# Designing a nanobody against a PTS EIIB domain

An arginine stands out in this binding site, a positive charge on a helix among glutamines, aromatic rings and other uncharged residues. It belongs to the target, a PTS EIIB type-3 domain-containing protein from Bacillota. Nothing here has been tested at the bench: structures and effects on binding alike are computed.

Target sequence: MLNIVLLCQFGASTGMLAERIKTAAAKRGEEAIVNAYSFSRIRDVIDGADVILLGPQIRFQKAALEKEYADKGVPFTVIDTQAYGMLNGDRIYSDAKARIEEYNKG

Starting nanobody: QVQLVESGGGLVQAGGSLRLSCAASGSVSSFILTGWYRQAPGKQRELVATILIGGFTEYADSVKGRFTISRDNAKNTVYLQMNSLKPEDTAVYYCRHIVLEGGDLYDYWGQGTQVTVSS

Predicted structure:
Amino acid sequence: MLNIVLLCQFGASTGMLAERIKTAAAKRGEEAIVNAYSFSRIRDVIDGADVILLGPQIRFQKAALEKEYADKGVPFTVIDTQAYGMLNGDRIYSDAKARIEEYNKG
Amino acid sequence: QVQLVESGGGLVQAGGSLRLSCAASGSVSSFILTGWYRQAPGKQRELVATILIGGFTEYADSVKGRFTISRDNAKNTVYLQMNSLKPEDTAVYYCRHIVLEGGDLYDYWGQGTQVTVSS
């Protein structure tokens, strides 16, 4: 069961996007834990995450966050901007899995 | 090229309301999201509200229930309705469009509009 953490710029979660990603997992016969948080909460939520998805508004933070949390062994990726804007849970879930697979091979 | 012009700022008493406008001009082929940001003196700029191309909206906790972001596609204008204003809402407010054009992402920012809330 994958633990997918979404980091956004807001102080509140985007429950709609999280639910769309969970639905995409369920359509594939898979279970995923998906929760969204403000990126300022990363220290509290990164432990146990299989992947960190960054909202496009904070895309420039990726390099700094990867460096700061390098010792956690958790891959980061920026959510595709068009998929984010349309709340395309299928595309986002597929991209998240691909990032996890890429990270585990390398 | 997209040019963003904010308007609607001003001086208002605490508890009052203002409506900010962000008018987009030029060729707007595909915007993905629009955000309102604010920056108070001596502080970092913070995101206040976002509206996505699909119509979904998100708000910072500090403004939930008081501010409403909306879009008028016919006028290429995004609004921020600010109700129950507090002195801590005093800031320069900026709008931002993230646009996908030709496979590349572009950020466009307006010049800002001052909002001052007196106690």

Numbering runs sequentially along each chain, not by an antibody scheme. Each candidate makes replacements in the binder and is compared with the best design so far, initially the starting nanobody.

## The binder's loops across the site

Q: What follows from L to S at position 52 and L to W at position 105?

A: The candidate is predicted to bind worse. The binder's L52, in CDR2, lay against the target's Y84, G85 and L87, and its L105, in CDR3, against R59 and T81. The new complex cannot be placed reliably; serine may offer too little nonpolar surface, or tryptophan too much bulk.

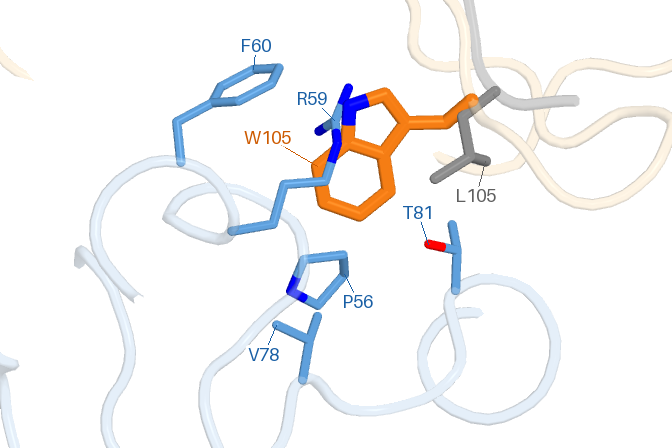
L to W at position 105, laid onto the earlier pose near the target's R59 and T81, with the old side chain gray, the new orange and target residues blue. Dashes in these pictures mark polar contacts in a single prediction; the text goes by what most predictions agree on, which may be fewer bonds.

Q: How do G to R at position 54 and L to Y at position 100 fare?

A: Predicted affinity is lower. The binder's G54 formed a backbone-to-backbone hydrogen bond with the target's G85, while its L100 touched Q82. The new arrangement is uncertain, but a long arginine could be awkward where backbones meet.

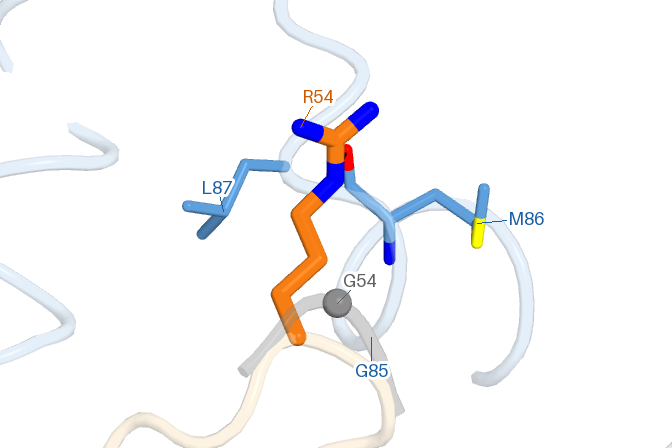
G to R at position 54, beside the target's G85, M86 and L87.

Q: What about F to M at position 56 with L to F at position 105?

A: This is a poorer predicted binder, with no dependable pose. The binder's F56 rested on the target's M16, R20 and L87. Flexible methionine may cover them less well than a flat ring, and phenylalanine at 105 could crowd the target's R59 and T81.

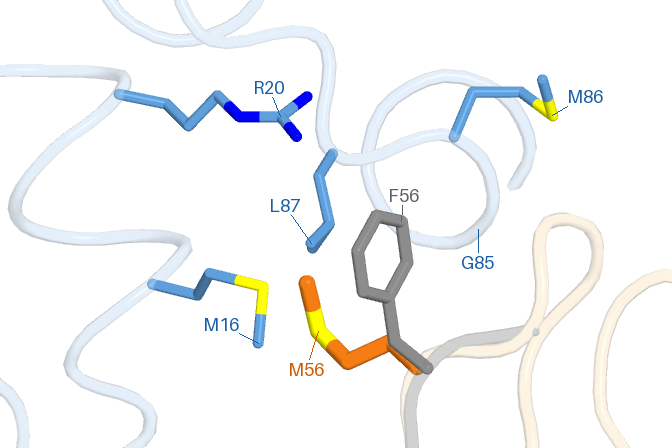
F to M at position 56, overlaid on the earlier pose near the target's M16, R20 and L87.

Q: Where do L to G at position 52 and R to M at position 96 leave the design?

A: It ranks worse, and its placement is unclear. Methionine removes the positive charge that the binder's R96 held near the target's R59. However, glycine strips away the side chain covering the target's Y84, G85 and L87, so any relief of repulsion could be masked.

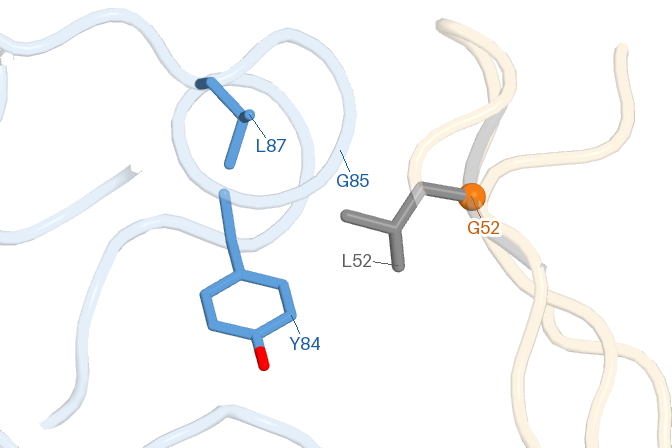
L to G at position 52, overlaid on the earlier pose by the target's Y84, G85 and L87.

Q: What happens with T to P at position 50 and R to Y at position 96?

A: The pair comes out behind in the prediction, with no settled binding mode. The binder's T50 had no lasting contact, but proline could distort the strand entering CDR2. Removing the like charge near the target's R59 again brings no visible benefit.

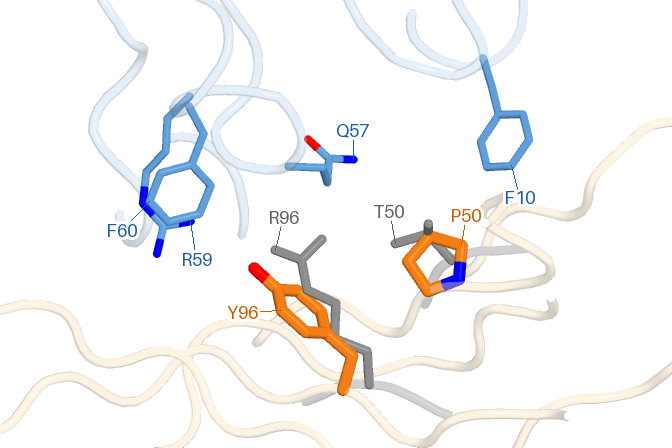
R to Y at position 96 and T to P at position 50, with the target's F10, Q57 and R59.

Q: How does I to F at position 32 do alongside L to F at position 105?

A: The candidate is predicted to bind worse. The binder's I32, in CDR1, and L105 both leaned on the target's T81. Two rings may overfill that space, though the modelled complex is too uncertain to show it.

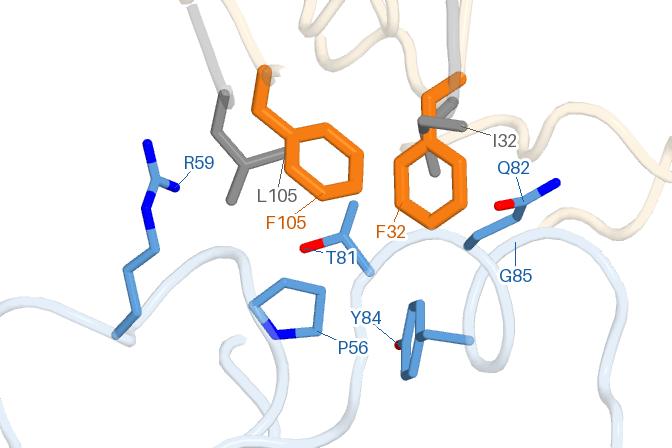
I to F at position 32 and L to F at position 105, overlaid on the earlier pose around the target's T81.

## Around the target's Q57 and R59

Q: What comes of L to Y at position 33 and Y to D at position 106?

A: Predicted affinity is higher, making this the best design so far. The binder's L33 touched the target's Q57 and Y84; Y33 keeps only Q57. Its Y106 made no regular contact, whereas D106 grazes the target's R59, and its F56 gains M86. A ring against a glutamine amide and an acid near arginine are both plausible gains.

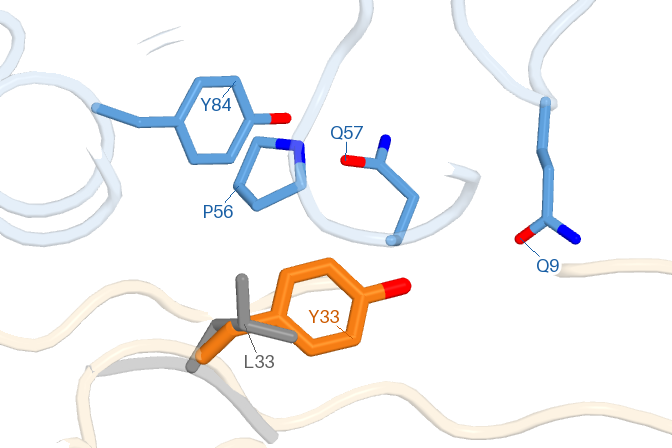
L to Y at position 33, near the target's Q57 and Y84.

Q: How do I to E at position 98 and L to Q at position 105 compare?

A: They rank far worse, leaving no trustworthy pose. The binder's I98 sat against the target's Q57, and its L105 against R59 and T81. Although those partners are polar, their side chains include carbon surfaces that may prefer hydrophobic neighbours.

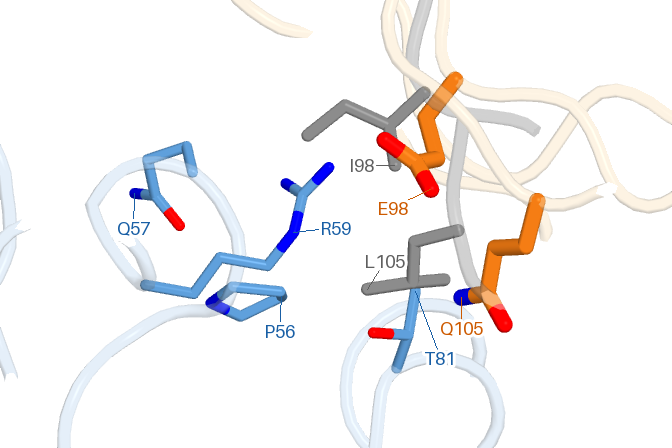
I to E at position 98 and L to Q at position 105, overlaid on the earlier pose by the target's Q57, R59 and T81.

Q: What is the effect of Y to W at position 33 with G to D at position 103?

A: The result is a poorer predicted binder. The binder's W33 keeps the target's Q57 and reaches Y84, while position 103 stays out of contact. Its F56 loses the target's R20 and M86, so the larger ring may shift the fit.

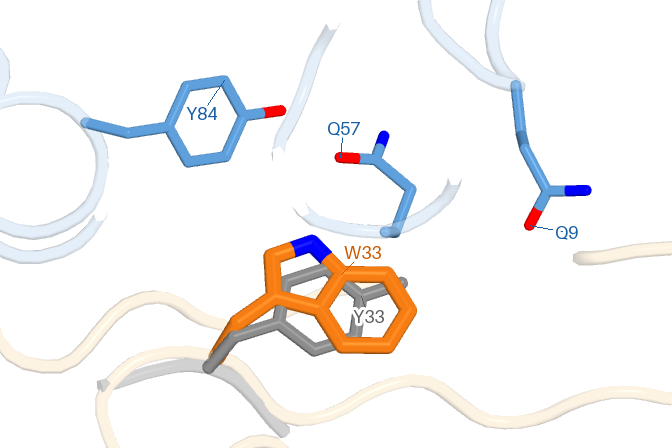
Y to W at position 33, with the target's Q9, Q57 and Y84.

Q: And L to I at position 105 with D to G at position 107?

A: This candidate comes out behind in the prediction, its pose unresolved. The binder's D107 formed a salt bridge with the target's R59, which glycine cannot do. That loss seems likelier to matter than the modest reshaping at 105, but the two are not separated.

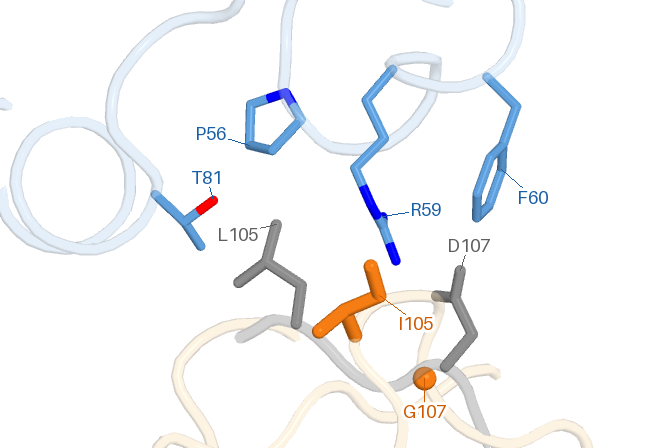
L to I at position 105 and D to G at position 107, overlaid on the earlier pose near the target's R59 and T81.

Q: What results from Y to I at position 33, L to R at position 52, E to Y at position 58 and Y to F at position 59?

A: Predicted affinity is far lower, and no reliable complex emerges. The binder loses its ring against the target's Q57 and brings a charge to the largely nonpolar Y84, G85 and L87; either could hurt. Its E58 only brushed the target's G15 and M16, and its Y59 had no stable partner.

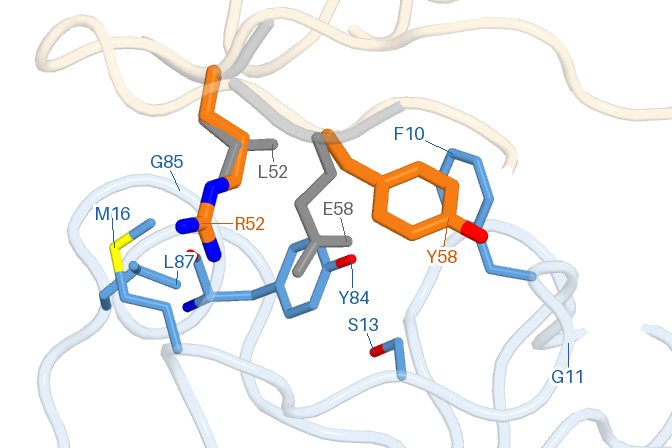
L to R at position 52 and E to Y at position 58, overlaid on the earlier pose with the target's F10, M16, Y84 and L87.

Q: How do Y to D at position 59 and L to V at position 105 turn out?

A: The candidate is predicted to bind better and becomes the best design so far. The binder's V105 retains the target's R59 and T81 and adds a hydrogen bond from its backbone to R59, perhaps because a shorter side chain allows a closer approach. Binder position 59 remains out of contact, and F56 gives up the target's R20 and M86.

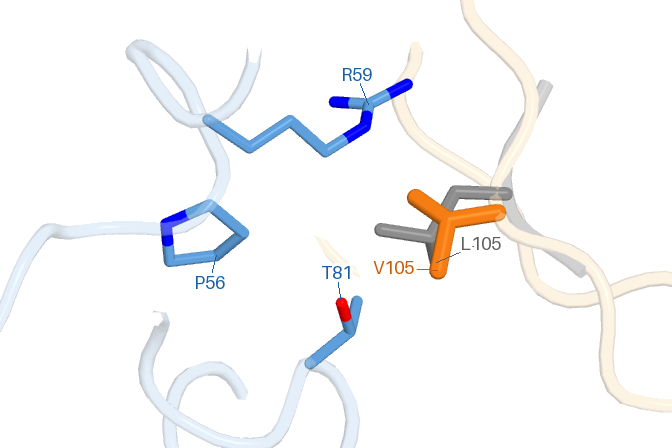
L to V at position 105, beside the target's P56, R59 and T81.

## CDR2 and the target's Y84 to L87

Q: What follows from V to I at position 28, F to I at position 31, I to V at position 53 and G to A at position 54?

A: The set ranks better and is carried forward. Binder positions 28 and 31 make no consistent contact before or after. Its V53 adds the target's M86 to the G85 that I53 touched, and A54 keeps the G85 backbone bond while also meeting M86. Small nonpolar groups seem to suit this spot, though no replacement is isolated.

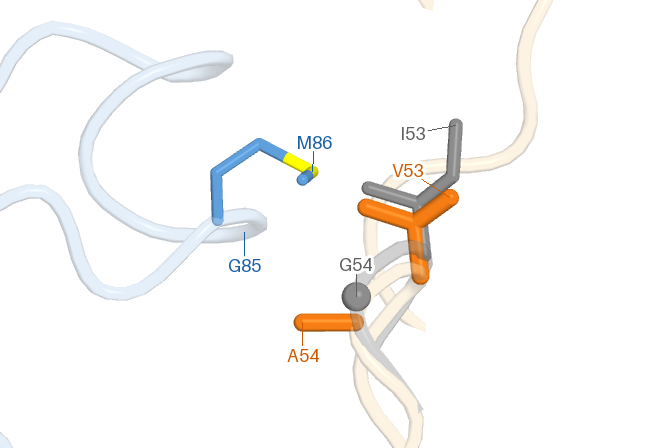
I to V at position 53 and G to A at position 54, against the target's G85 and M86.

Q: What do S to L at position 30 and L to I at position 52 do?

A: Predicted affinity is about the same, so neither is adopted. The binder's I52 covers the target's Y84, G85 and L87 as leucine did. Its L30 skims M86, which serine did not, while its framework Y37 stops resting against the target's Q9.

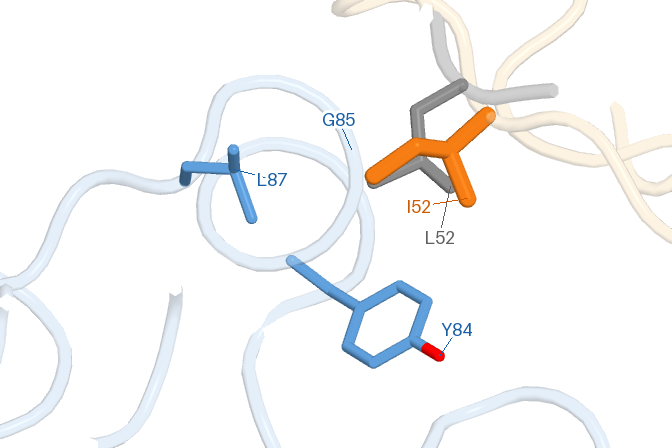
L to I at position 52, with the target's Y84, G85 and L87.

Q: How does L to Y at position 52 fare with R to Q at position 96?

A: It is a poorer predicted binder. The binder's Y52 keeps leucine's partners. Its R96 had by now been lying against the target's Q57 and hydrogen-bonding to that backbone; Q96 merely grazes Q9 and Q57. The binder's Y37 also loses its hydrogen bond to Q9. These losses may outweigh new contacts with the target's Y84, R20 and M16.

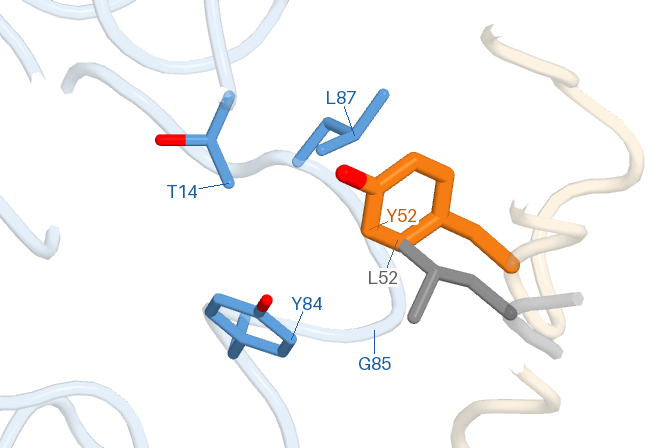
L to Y at position 52, among the target's T14, Y84, G85 and L87.

Q: What about T to W at position 50, F to I at position 56, E to L at position 58 and V to Q at position 105?

A: The candidate comes out far behind in the prediction, with no credible pose. The binder's T50 and E58 both met the target's F10, its F56 met M16 and L87, and its V105 met R59 and T81. Tryptophan might crowd F10, but too much changes to single out a cause.

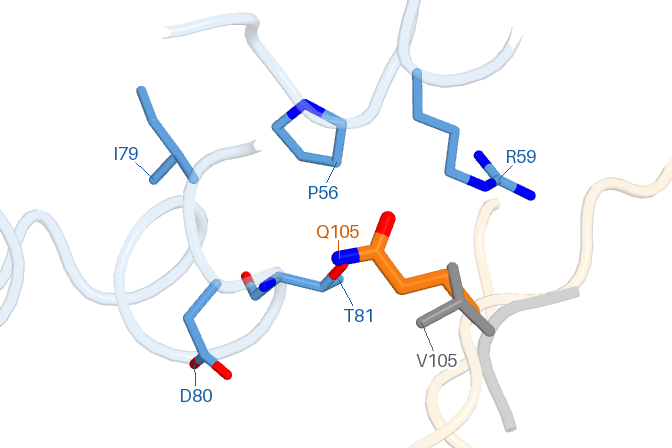
V to Q at position 105, overlaid on the earlier pose near the target's R59 and T81.

Q: Where do F to S at position 56 and R to N at position 96 lead?

A: The design is predicted to bind far worse and cannot be positioned with confidence. Serine probably leaves the target's M16 and L87 uncovered, and asparagine may be too short to reach the Q57 backbone as arginine did.

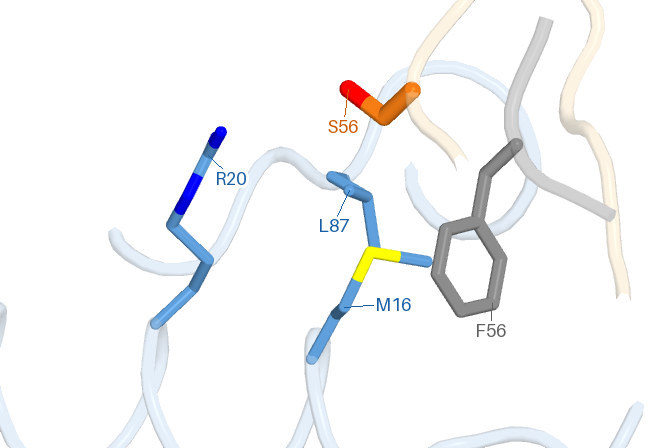
F to S at position 56, overlaid on the earlier pose by the target's M16, R20 and L87.

Q: What happens with S to G at position 29 and L to I at position 52?

A: The pair ranks better and is kept. The binder's I52 has leucine's partners, and position 29 stays off the target. Its L47 gains the target's Q9, while A54 takes over L87 from F56. Since I52 gave no gain alongside L30, the CDR1 replacement may matter, but the contacts do not explain how.

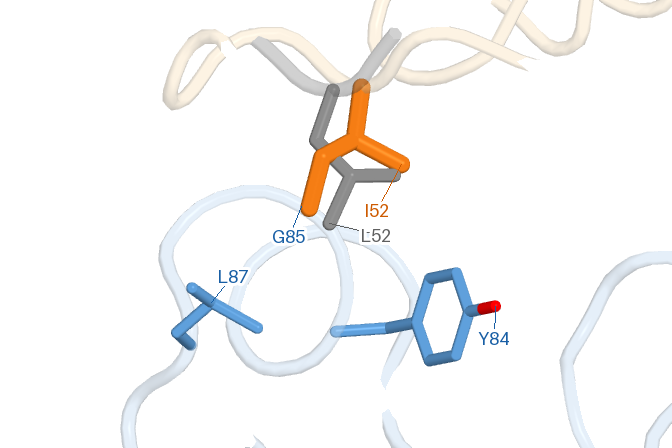
L to I at position 52, facing the target's Y84, G85 and L87.

## The whole interface

That last candidate is the best overall, with a confidently modelled interface and far higher predicted affinity than the start.

Final nanobody: QVQLVESGGGLVQAGGSLRLSCAASGSIGSIIYTGWYRQAPGKQRELVATIIVAGFTEDADSVKGRFTISRDNAKNTVYLQMNSLKPEDTAVYYCRHIVLEGGDVDDYWGQGTQVTVSS

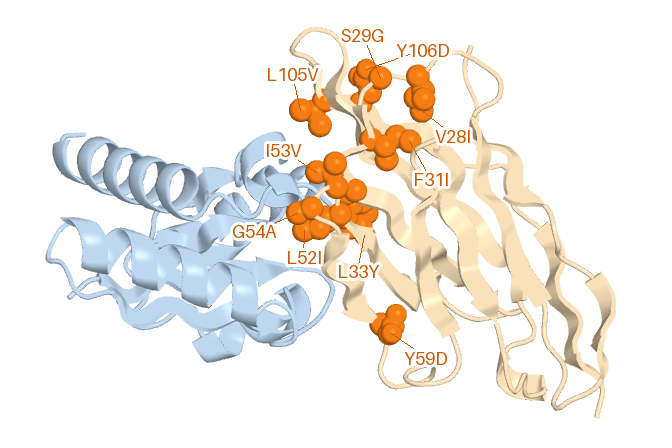
The final complex, target pale blue and binder pale orange, with side chains that differ from the start as orange spheres.

Because replacements came in groups, the preferences for this target are inferences. Against the target's Y84 to L87, the predictions favor isoleucine or leucine at binder position 52, and small nonpolar residues at 53 and 54 with the G85 backbone bond intact. The target's M16 suits the binder's F56, and its Q9 and F10 are met by the binder's Y37, L47, T50, E58 and A60.

Around the target's Q57, the predictions favor the binder's Y33, I98 and R96, the last despite its like charge near R59. That target arginine suits an acid at binder position 107, while T81 suits aliphatic residues at 32, 100 and 105, especially compact valine at 105.

The predictions argue against tiny, charged or aromatic residues at binder position 52, arginine at 54, rings or glutamine at 105, and giving up F56, R96 or D107.